Student: The target is a MoaD/ThiS family protein from the TACK group: MVITVNVRFLGIFQRLSGKKFFPLELEDSATVRAVITKLTETFSNEFKEVLVDSQLDDPRPNALILVEGKEISALNGLETEVKESEEIVFVPMVHGG

The starting binder is a nanobody: EVQLVESGGGLVQPGGSLRLSCAASGFTSETVVIIGWVRRAPGKGEELVAYIVVNIGITDYADSVKGRFTISADISKNTAYLQMNSLRVEDTAVYYCAKDDPSSDEWLGHWGQGTLVTVSS

Predicted complex (target, then binder):
């Protein structure tokens, strides 16, 4: 019924959430999309705006998302299913320069 | 303990090339290993120029270096490389290899000693 995944935040995501590691409870059969939604509901508006591109409503322009070490574009994208005890890593993209 | 050893810096003319190396050691059993290059130029702050997720080879770059710099890694040697082509005077900086440290509160919180790159006529 409820699963727990282990979210790992890097860079700006770690700073804005105040957490490097964050256990997140989800319904079973949850996807990465559900993870994103729950995170944006959990943390500040600033966190949400840094994670999710407001024009695309999509985190991928701003973050690499790894499920058990594999980037989600090599899986099912935002529809990738997450499972009990899996690690989900958010790595910020390099901005500007 | 994590150890990072940079090499490959030097003096080069504009338009030239250099290849930096970063040998990383002192870590094991990490599912996700991220190594990057950060540079500091006189009078400027720190700029992350590139990183690589070593285990899967995914990379990202600052806009200032895209198309000119290439980061790569050899997983078997725990070594990252930065190939710097079409160098410009504004690329002059001390380049630090940096690694994400799961035990640190800072992203890319472990830095090497740095290697100087000077681009000058």
């Amino acid at each position: 019924m409820v699963i727990t995944v282990n979210v790992r935040f890097l860079g700006i995501f770690q700073r804005l959430s105040g957490k490097k590691f964050f256990p997140l409870e989800l319904e079973d059969s949850a996807t990465v999309r559900a993870v994103i939604t729950k995170l944006t509901e959990t943390f500040s508006n600033e966190f949400k705006e840094v994670l999710v591109d407001s024009q695309l409503d999509d985190p991928r322009p701003n973050a690499l998302i790894l499920v058990e070490g594999k980037e989600i574009s090599a899986l099912n994208g935002l529809e990738t299913e997450v499972k009990e005890s899996e690690e989900i890593v958010f790595v910020p993209m390099v901005h500007g320069g | 303990e994590v150890q990072l050893v940079e090499s490959g810096g030097g003096l080069v003319q504009p338009g030239g090339s250099l290849r930096l190396s970063c040998a990383a050691s002192g870590f094991t059993s990490e599912t996700v290993v991220i190594i990057g290059w950060v540079r500091r130029a006189p009078g400027k702050g720190e700029e992350l120029v590139a990183y690589i997720v070593v285990n899967i080879g995914i990379t990202d770059y600052a806009d200032s270096v895209k198309g000119r710099f290439t980061i790569s890694a050899d997983i078997s040697k725990n070594t990252a490389y930065l190939q710097m082509n079409s160098l410009r005077v504004e690329d002059t900086a001390v380049y630090y290899c940096a690694k994400d440290d799961p035990s640190s509160d800072e992203w890319l919180g472990h830095w090497g000693q740095g290697t100087l790159v000077t681009v000058s006529s």

Where do they meet?

Tutor: The nanobody covers a hydrophobic patch, including the target's Leu10, Leu64, Leu66, Val91 and Pro92, bordered by its positively charged Arg8, Arg15 and Lys20. Numbering runs sequentially along each chain, with no antibody scheme. All structures and binding outcomes here are computed predictions, not measurements.

Student: Call the best design so far the baseline. Would the T31S mutant bind less well than it?

Tutor: No, it is predicted to bind about as well. In CDR1, Thr31 only grazes the target's Gly69 and Glu87. Serine hydrogen-bonds to Glu87 without evident benefit, so Thr31 stays.

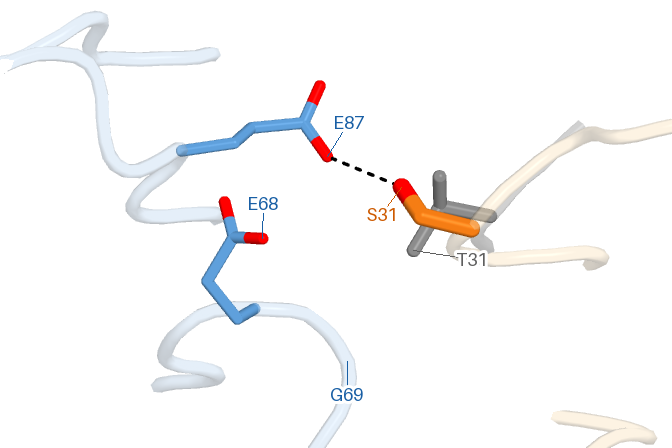
T31S, with the old side chain gray, the new one orange, and target residues Glu68, Gly69 and Glu87 blue. Throughout, dashed lines are the polar contacts of just the one model drawn; the text follows the consensus of the predictions, so the two can differ.

Student: Tell me whether D100K gains or loses affinity.

Tutor: It loses a great deal of predicted affinity. Asp100 in CDR3 forms salt bridges with the target's Arg8 and Lys20, while the mutant cannot be placed reliably. Those positive charges probably repel lysine.

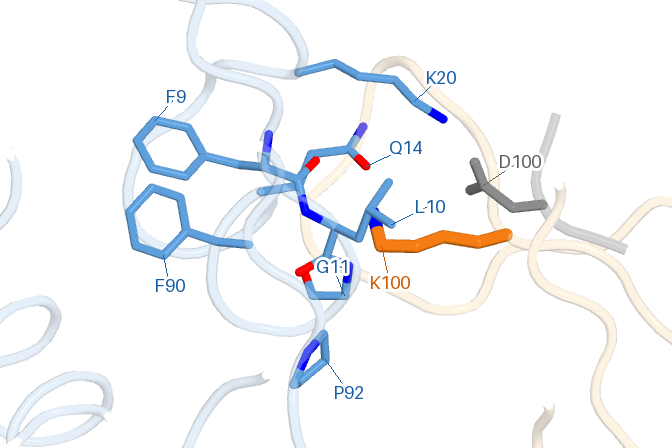
D100K laid onto the earlier pose, near target residues including Leu10, Gln14 and Lys20.

Student: Explain briefly how Y51H changes binding.

Tutor: It sharply erodes modelled binding. Tyr51 in CDR2 rests against the target's Val91 and Val94 and hydrogen-bonds to the backbone of Pro92. Histidine yields no trustworthy pose, perhaps being too short and polar to do both jobs.

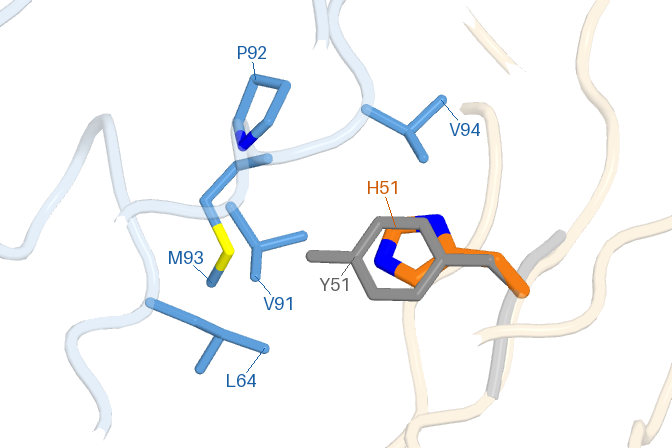
Y51H laid onto the earlier pose, near target residues including Val91, Pro92 and Val94.

Student: Is the mutant with I58V, D105Q and E106Y stronger or weaker than the baseline?

Tutor: Weaker, by prediction. In the baseline, Ile58 contacts the target's Leu64 and Glu71, Asp105 has a backbone hydrogen bond with its Gln14, and Glu106 skims its surface. The mutant's placement is uncertain, and no single replacement can be blamed.

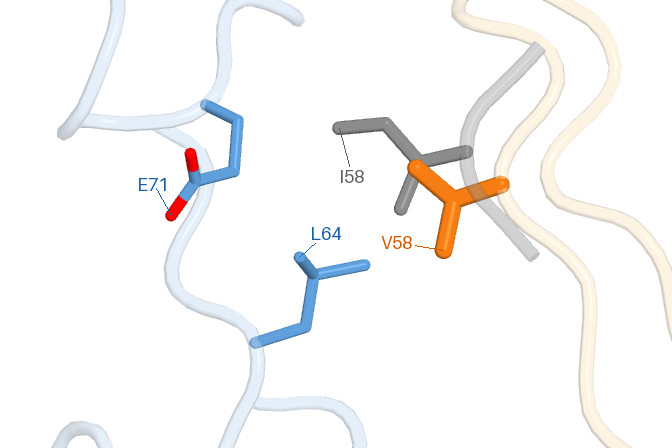
I58V beside the target's Leu64 and Glu71.

Student: How would you describe the impact of P102N?

Tutor: Positive, the predictions suggest. Pro102 in CDR3 leans on the target's Arg8. Asparagine's amide hydrogen-bonds to that arginine, and the residue also meets the target's Phe21, plausibly explaining the gain. This becomes the baseline.

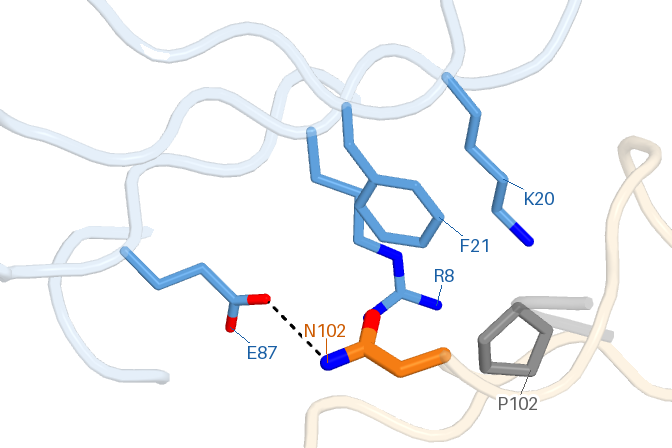
P102N with the target's Arg8, Lys20, Phe21 and Glu87.

Student: Does W107F cost us anything?

Tutor: Yes, predicted binding falls. Trp107 in CDR3 covers the target's Leu10 and Gly11 and has a backbone hydrogen bond with Gln14. Phenylalanine lacks that bond but covers Val91 and Pro92 too, so the contacts don't clearly explain the loss.

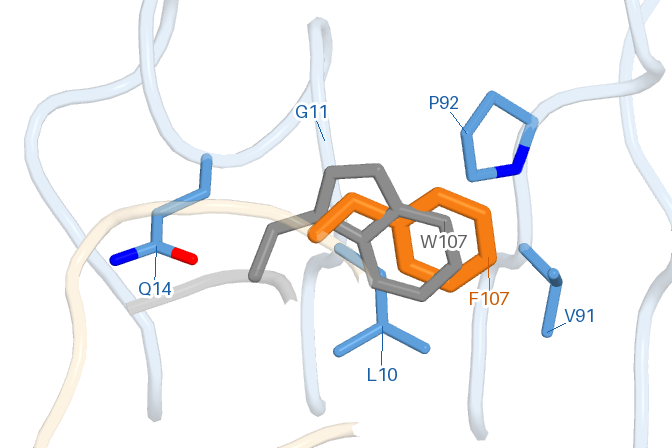
W107F among the target's Leu10, Gly11, Gln14, Val91 and Pro92.

Student: Would D101Q bind less well than the baseline?

Tutor: No, expected binding is about the same. Either residue makes a backbone hydrogen bond with the target's Lys20, so the side chain may matter little. Asp101 stays.

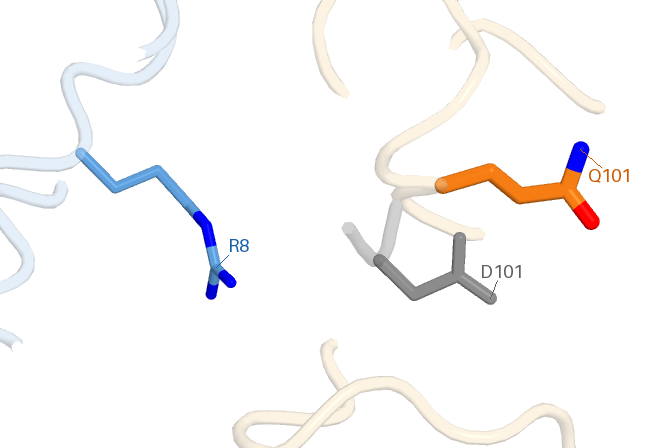
D101Q near the target's Arg8.

Student: Does D100E gain or lose affinity?

Tutor: It gains predicted affinity. Glutamate keeps the salt bridges to the target's Arg8 and Lys20 and adds contact with Leu10, probably thanks to its extra methylene. Glu100 is carried forward.

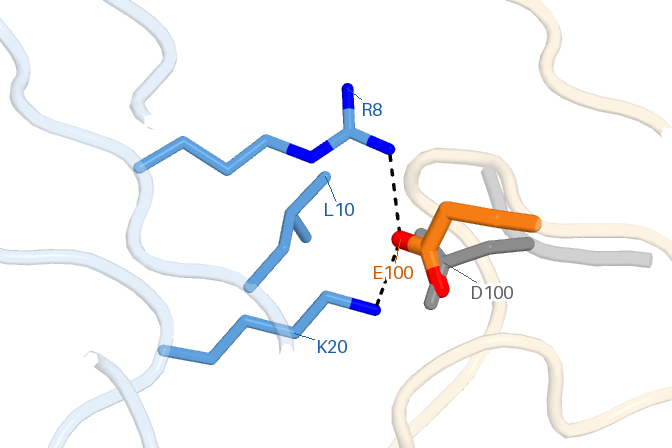
D100E with the target's Arg8, Leu10 and Lys20.

Student: How does N102Y change binding?

Tutor: It severely erodes computed binding. Tyrosine still touches the target's Arg8 but loses the hydrogen bond to it and the contact with Phe21. The ring may be too bulky to sit where the amide does.

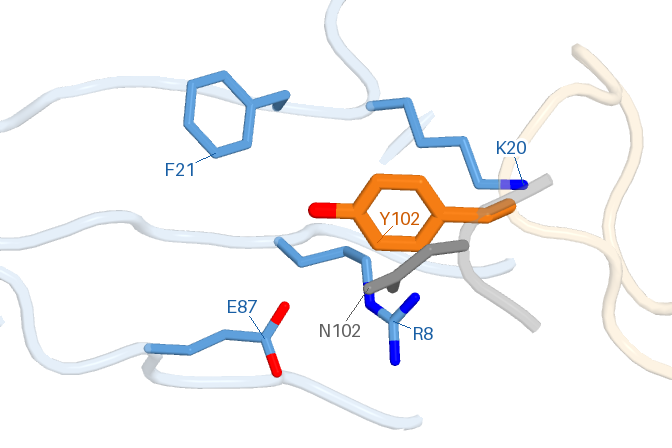
N102Y with the target's Arg8, Lys20, Phe21 and Glu87.

Student: Is I58L a stronger or weaker binder?

Tutor: Weaker, as modelled. Ile58 in CDR2 lies against the target's Leu64 and Glu71, whereas leucine reaches only Glu71. The two side chains are the same size, so branching probably matters.

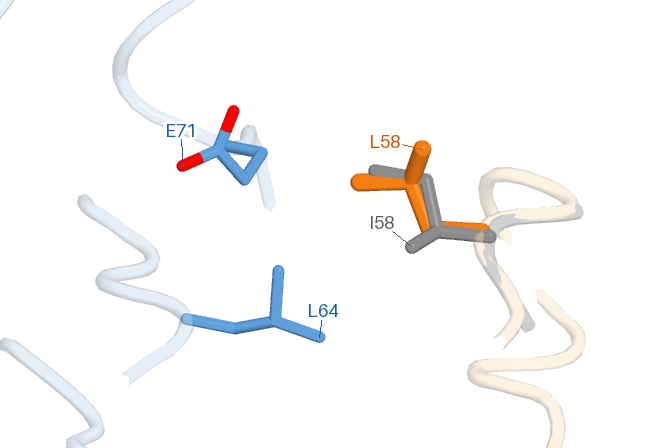
I58L beside the target's Leu64 and Glu71.

Student: What is the impact of N55H, D105E and W107F together?

Tutor: Positive in the predictions, making this the baseline. Asn55 in CDR2 has no lasting contact, but histidine settles against the target's Gly69 and hydrogen-bonds to its backbone. Phe107 keeps tryptophan's contacts, while Glu105 gives up the backbone bond with the target's Gln14. Elsewhere, Glu106 gains a salt bridge to the target's Arg15, and Asp101 loses its bond with the target's Lys20. W107F alone is unfavorable on an earlier baseline, so its partners may compensate, but the credit can't be assigned.

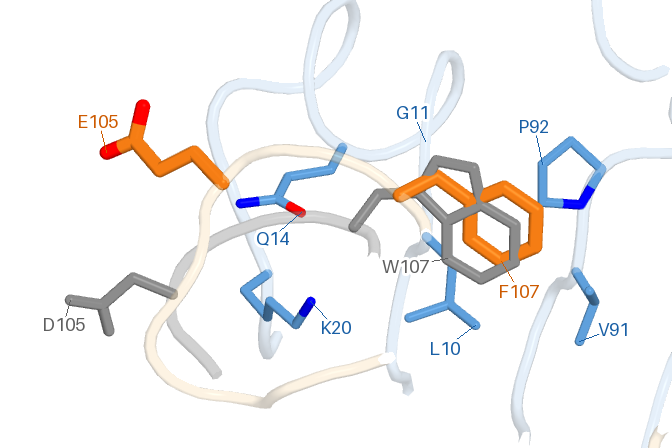
W107F and D105E near target residues including Leu10, Gln14 and Val91.

Student: Does combining V32M, V53W and H55N cost us anything?

Tutor: Yes, much of the predicted binding. Binder residue 32 trades the target's Leu66 for Arg8 and Leu10. Residue 53, formerly peripheral, presses on the target's Leu66, Val89 and Val91, and residue 55 lets go of its Gly69. The binder's Ile34 and Asn102 lose the target's Val91 and Phe21, respectively. Added bulk may disturb the fit, though the effects aren't separable.

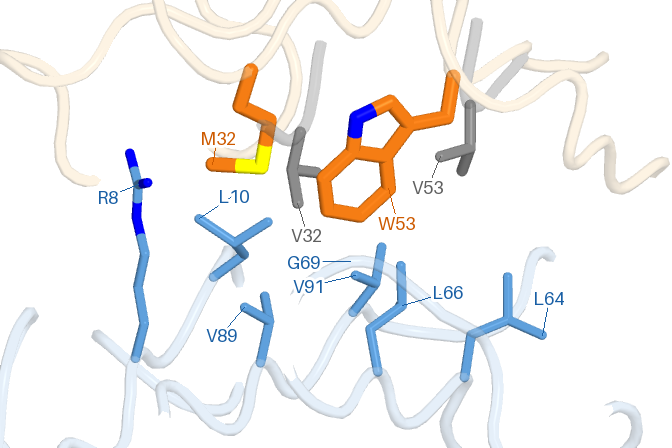
V32M and V53W near target residues including Arg8, Leu66 and Val91.

Student: Would E100D bind less well than the baseline?

Tutor: Yes, far less well, by prediction. Here Glu100 touches the target's Leu10 and pairs with its Lys20, while aspartate pairs only with Arg8. Reach seems to matter as well as charge.

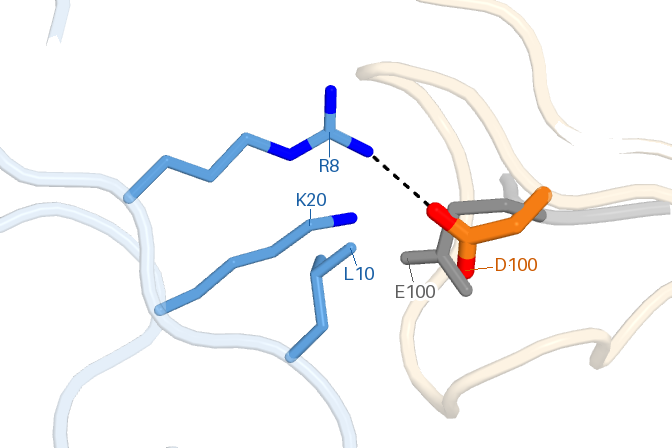
E100D with the target's Arg8, Leu10 and Lys20.

Student: Tell me whether the mutant with H55N, N102P and E105D gains or loses affinity.

Tutor: It loses computed affinity. The hydrogen bonds from binder residues 55 and 102 to the target's Gly69 and Arg8 disappear, as does Glu106's salt bridge to its Arg15. Residue 105 only brushes the target's Gln14 either way. Any of these losses could contribute.

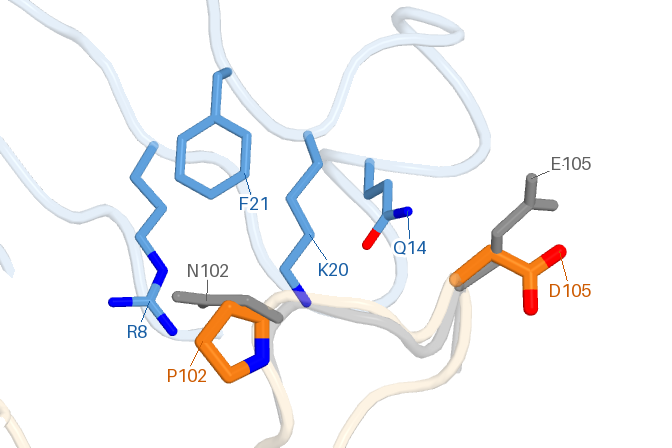
N102P and E105D with the target's Arg8, Gln14, Lys20 and Phe21.

Student: Explain how T31S changes binding on this baseline.

Tutor: It leaves predicted binding about as is. Threonine grazes the target's Glu68 and Gly69, and serine again hydrogen-bonds to Glu87. Such a bond may merely replace one to water. Thr31 stays.

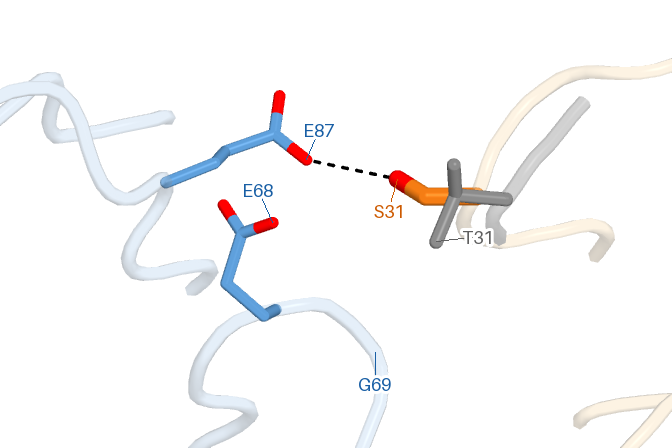
T31S near the target's Glu68, Gly69 and Glu87.

Student: Is F107L stronger or weaker than the baseline?

Tutor: Much weaker, as modelled. Leucine keeps the target's Leu10, Val91 and Pro92 but misses Gly11. The binder's Glu100 also loses the target's Leu10 and Lys20, and Asn102 loses the target's Phe21, suggesting that an aromatic ring helps position CDR3.

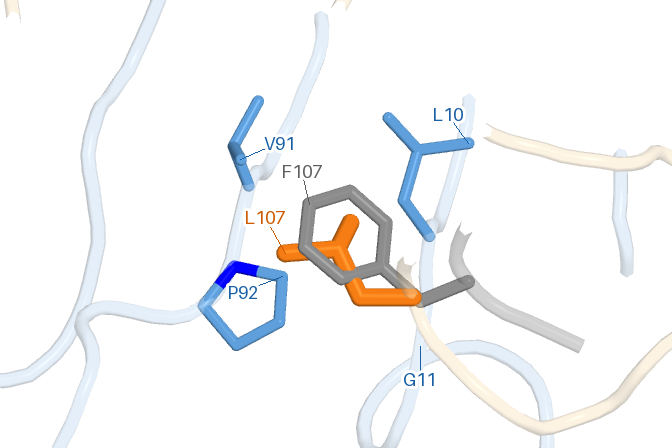
F107L among the target's Leu10, Gly11, Val91 and Pro92.

Student: Which design comes out best overall?

Tutor: The one carrying N55H, D100E, P102N, D105E and W107F, predicted to bind far better than the start, with a confidently modelled interface: EVQLVESGGGLVQPGGSLRLSCAASGFTSETVVIIGWVRRAPGKGEELVAYIVVHIGITDYADSVKGRFTISADISKNTAYLQMNSLRVEDTAVYYCAKEDNSSEEFLGHWGQGTLVTVSS

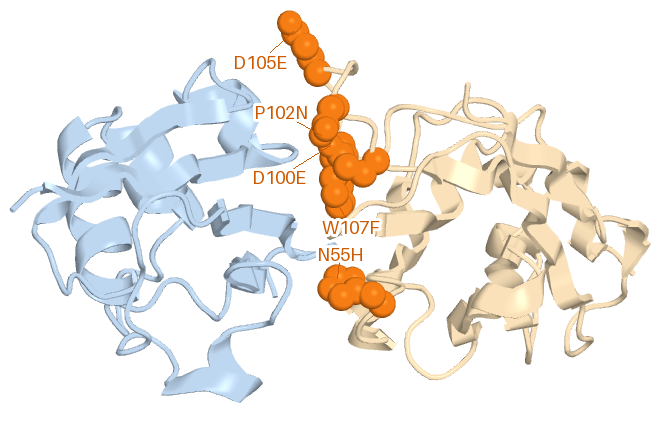
The final complex, with the target pale blue, the binder pale orange and side chains that differ from the start as orange spheres.

Student: So what does this target want from a binder?

Tutor: The predictions favor aromatic cover for its hydrophobic patch: Tyr51 over the target's Val91 and Val94, and a ring at binder position 107 over its Leu10 and Gly11. They also prefer isoleucine at 58 against the target's Leu64.

At the charged border, they favor a long acidic side chain at binder position 100 and a compact amide at 102. The best design also pairs His55 with the target's Gly69, Glu106 with its Arg15, and Asp60 with its Val94 backbone, though none of these is tested alone.

They argue against a positive charge at binder position 100, tyrosine at 102, histidine at 51, leucine at 58 or 107 and, less certainly, extra bulk at 32 and 53.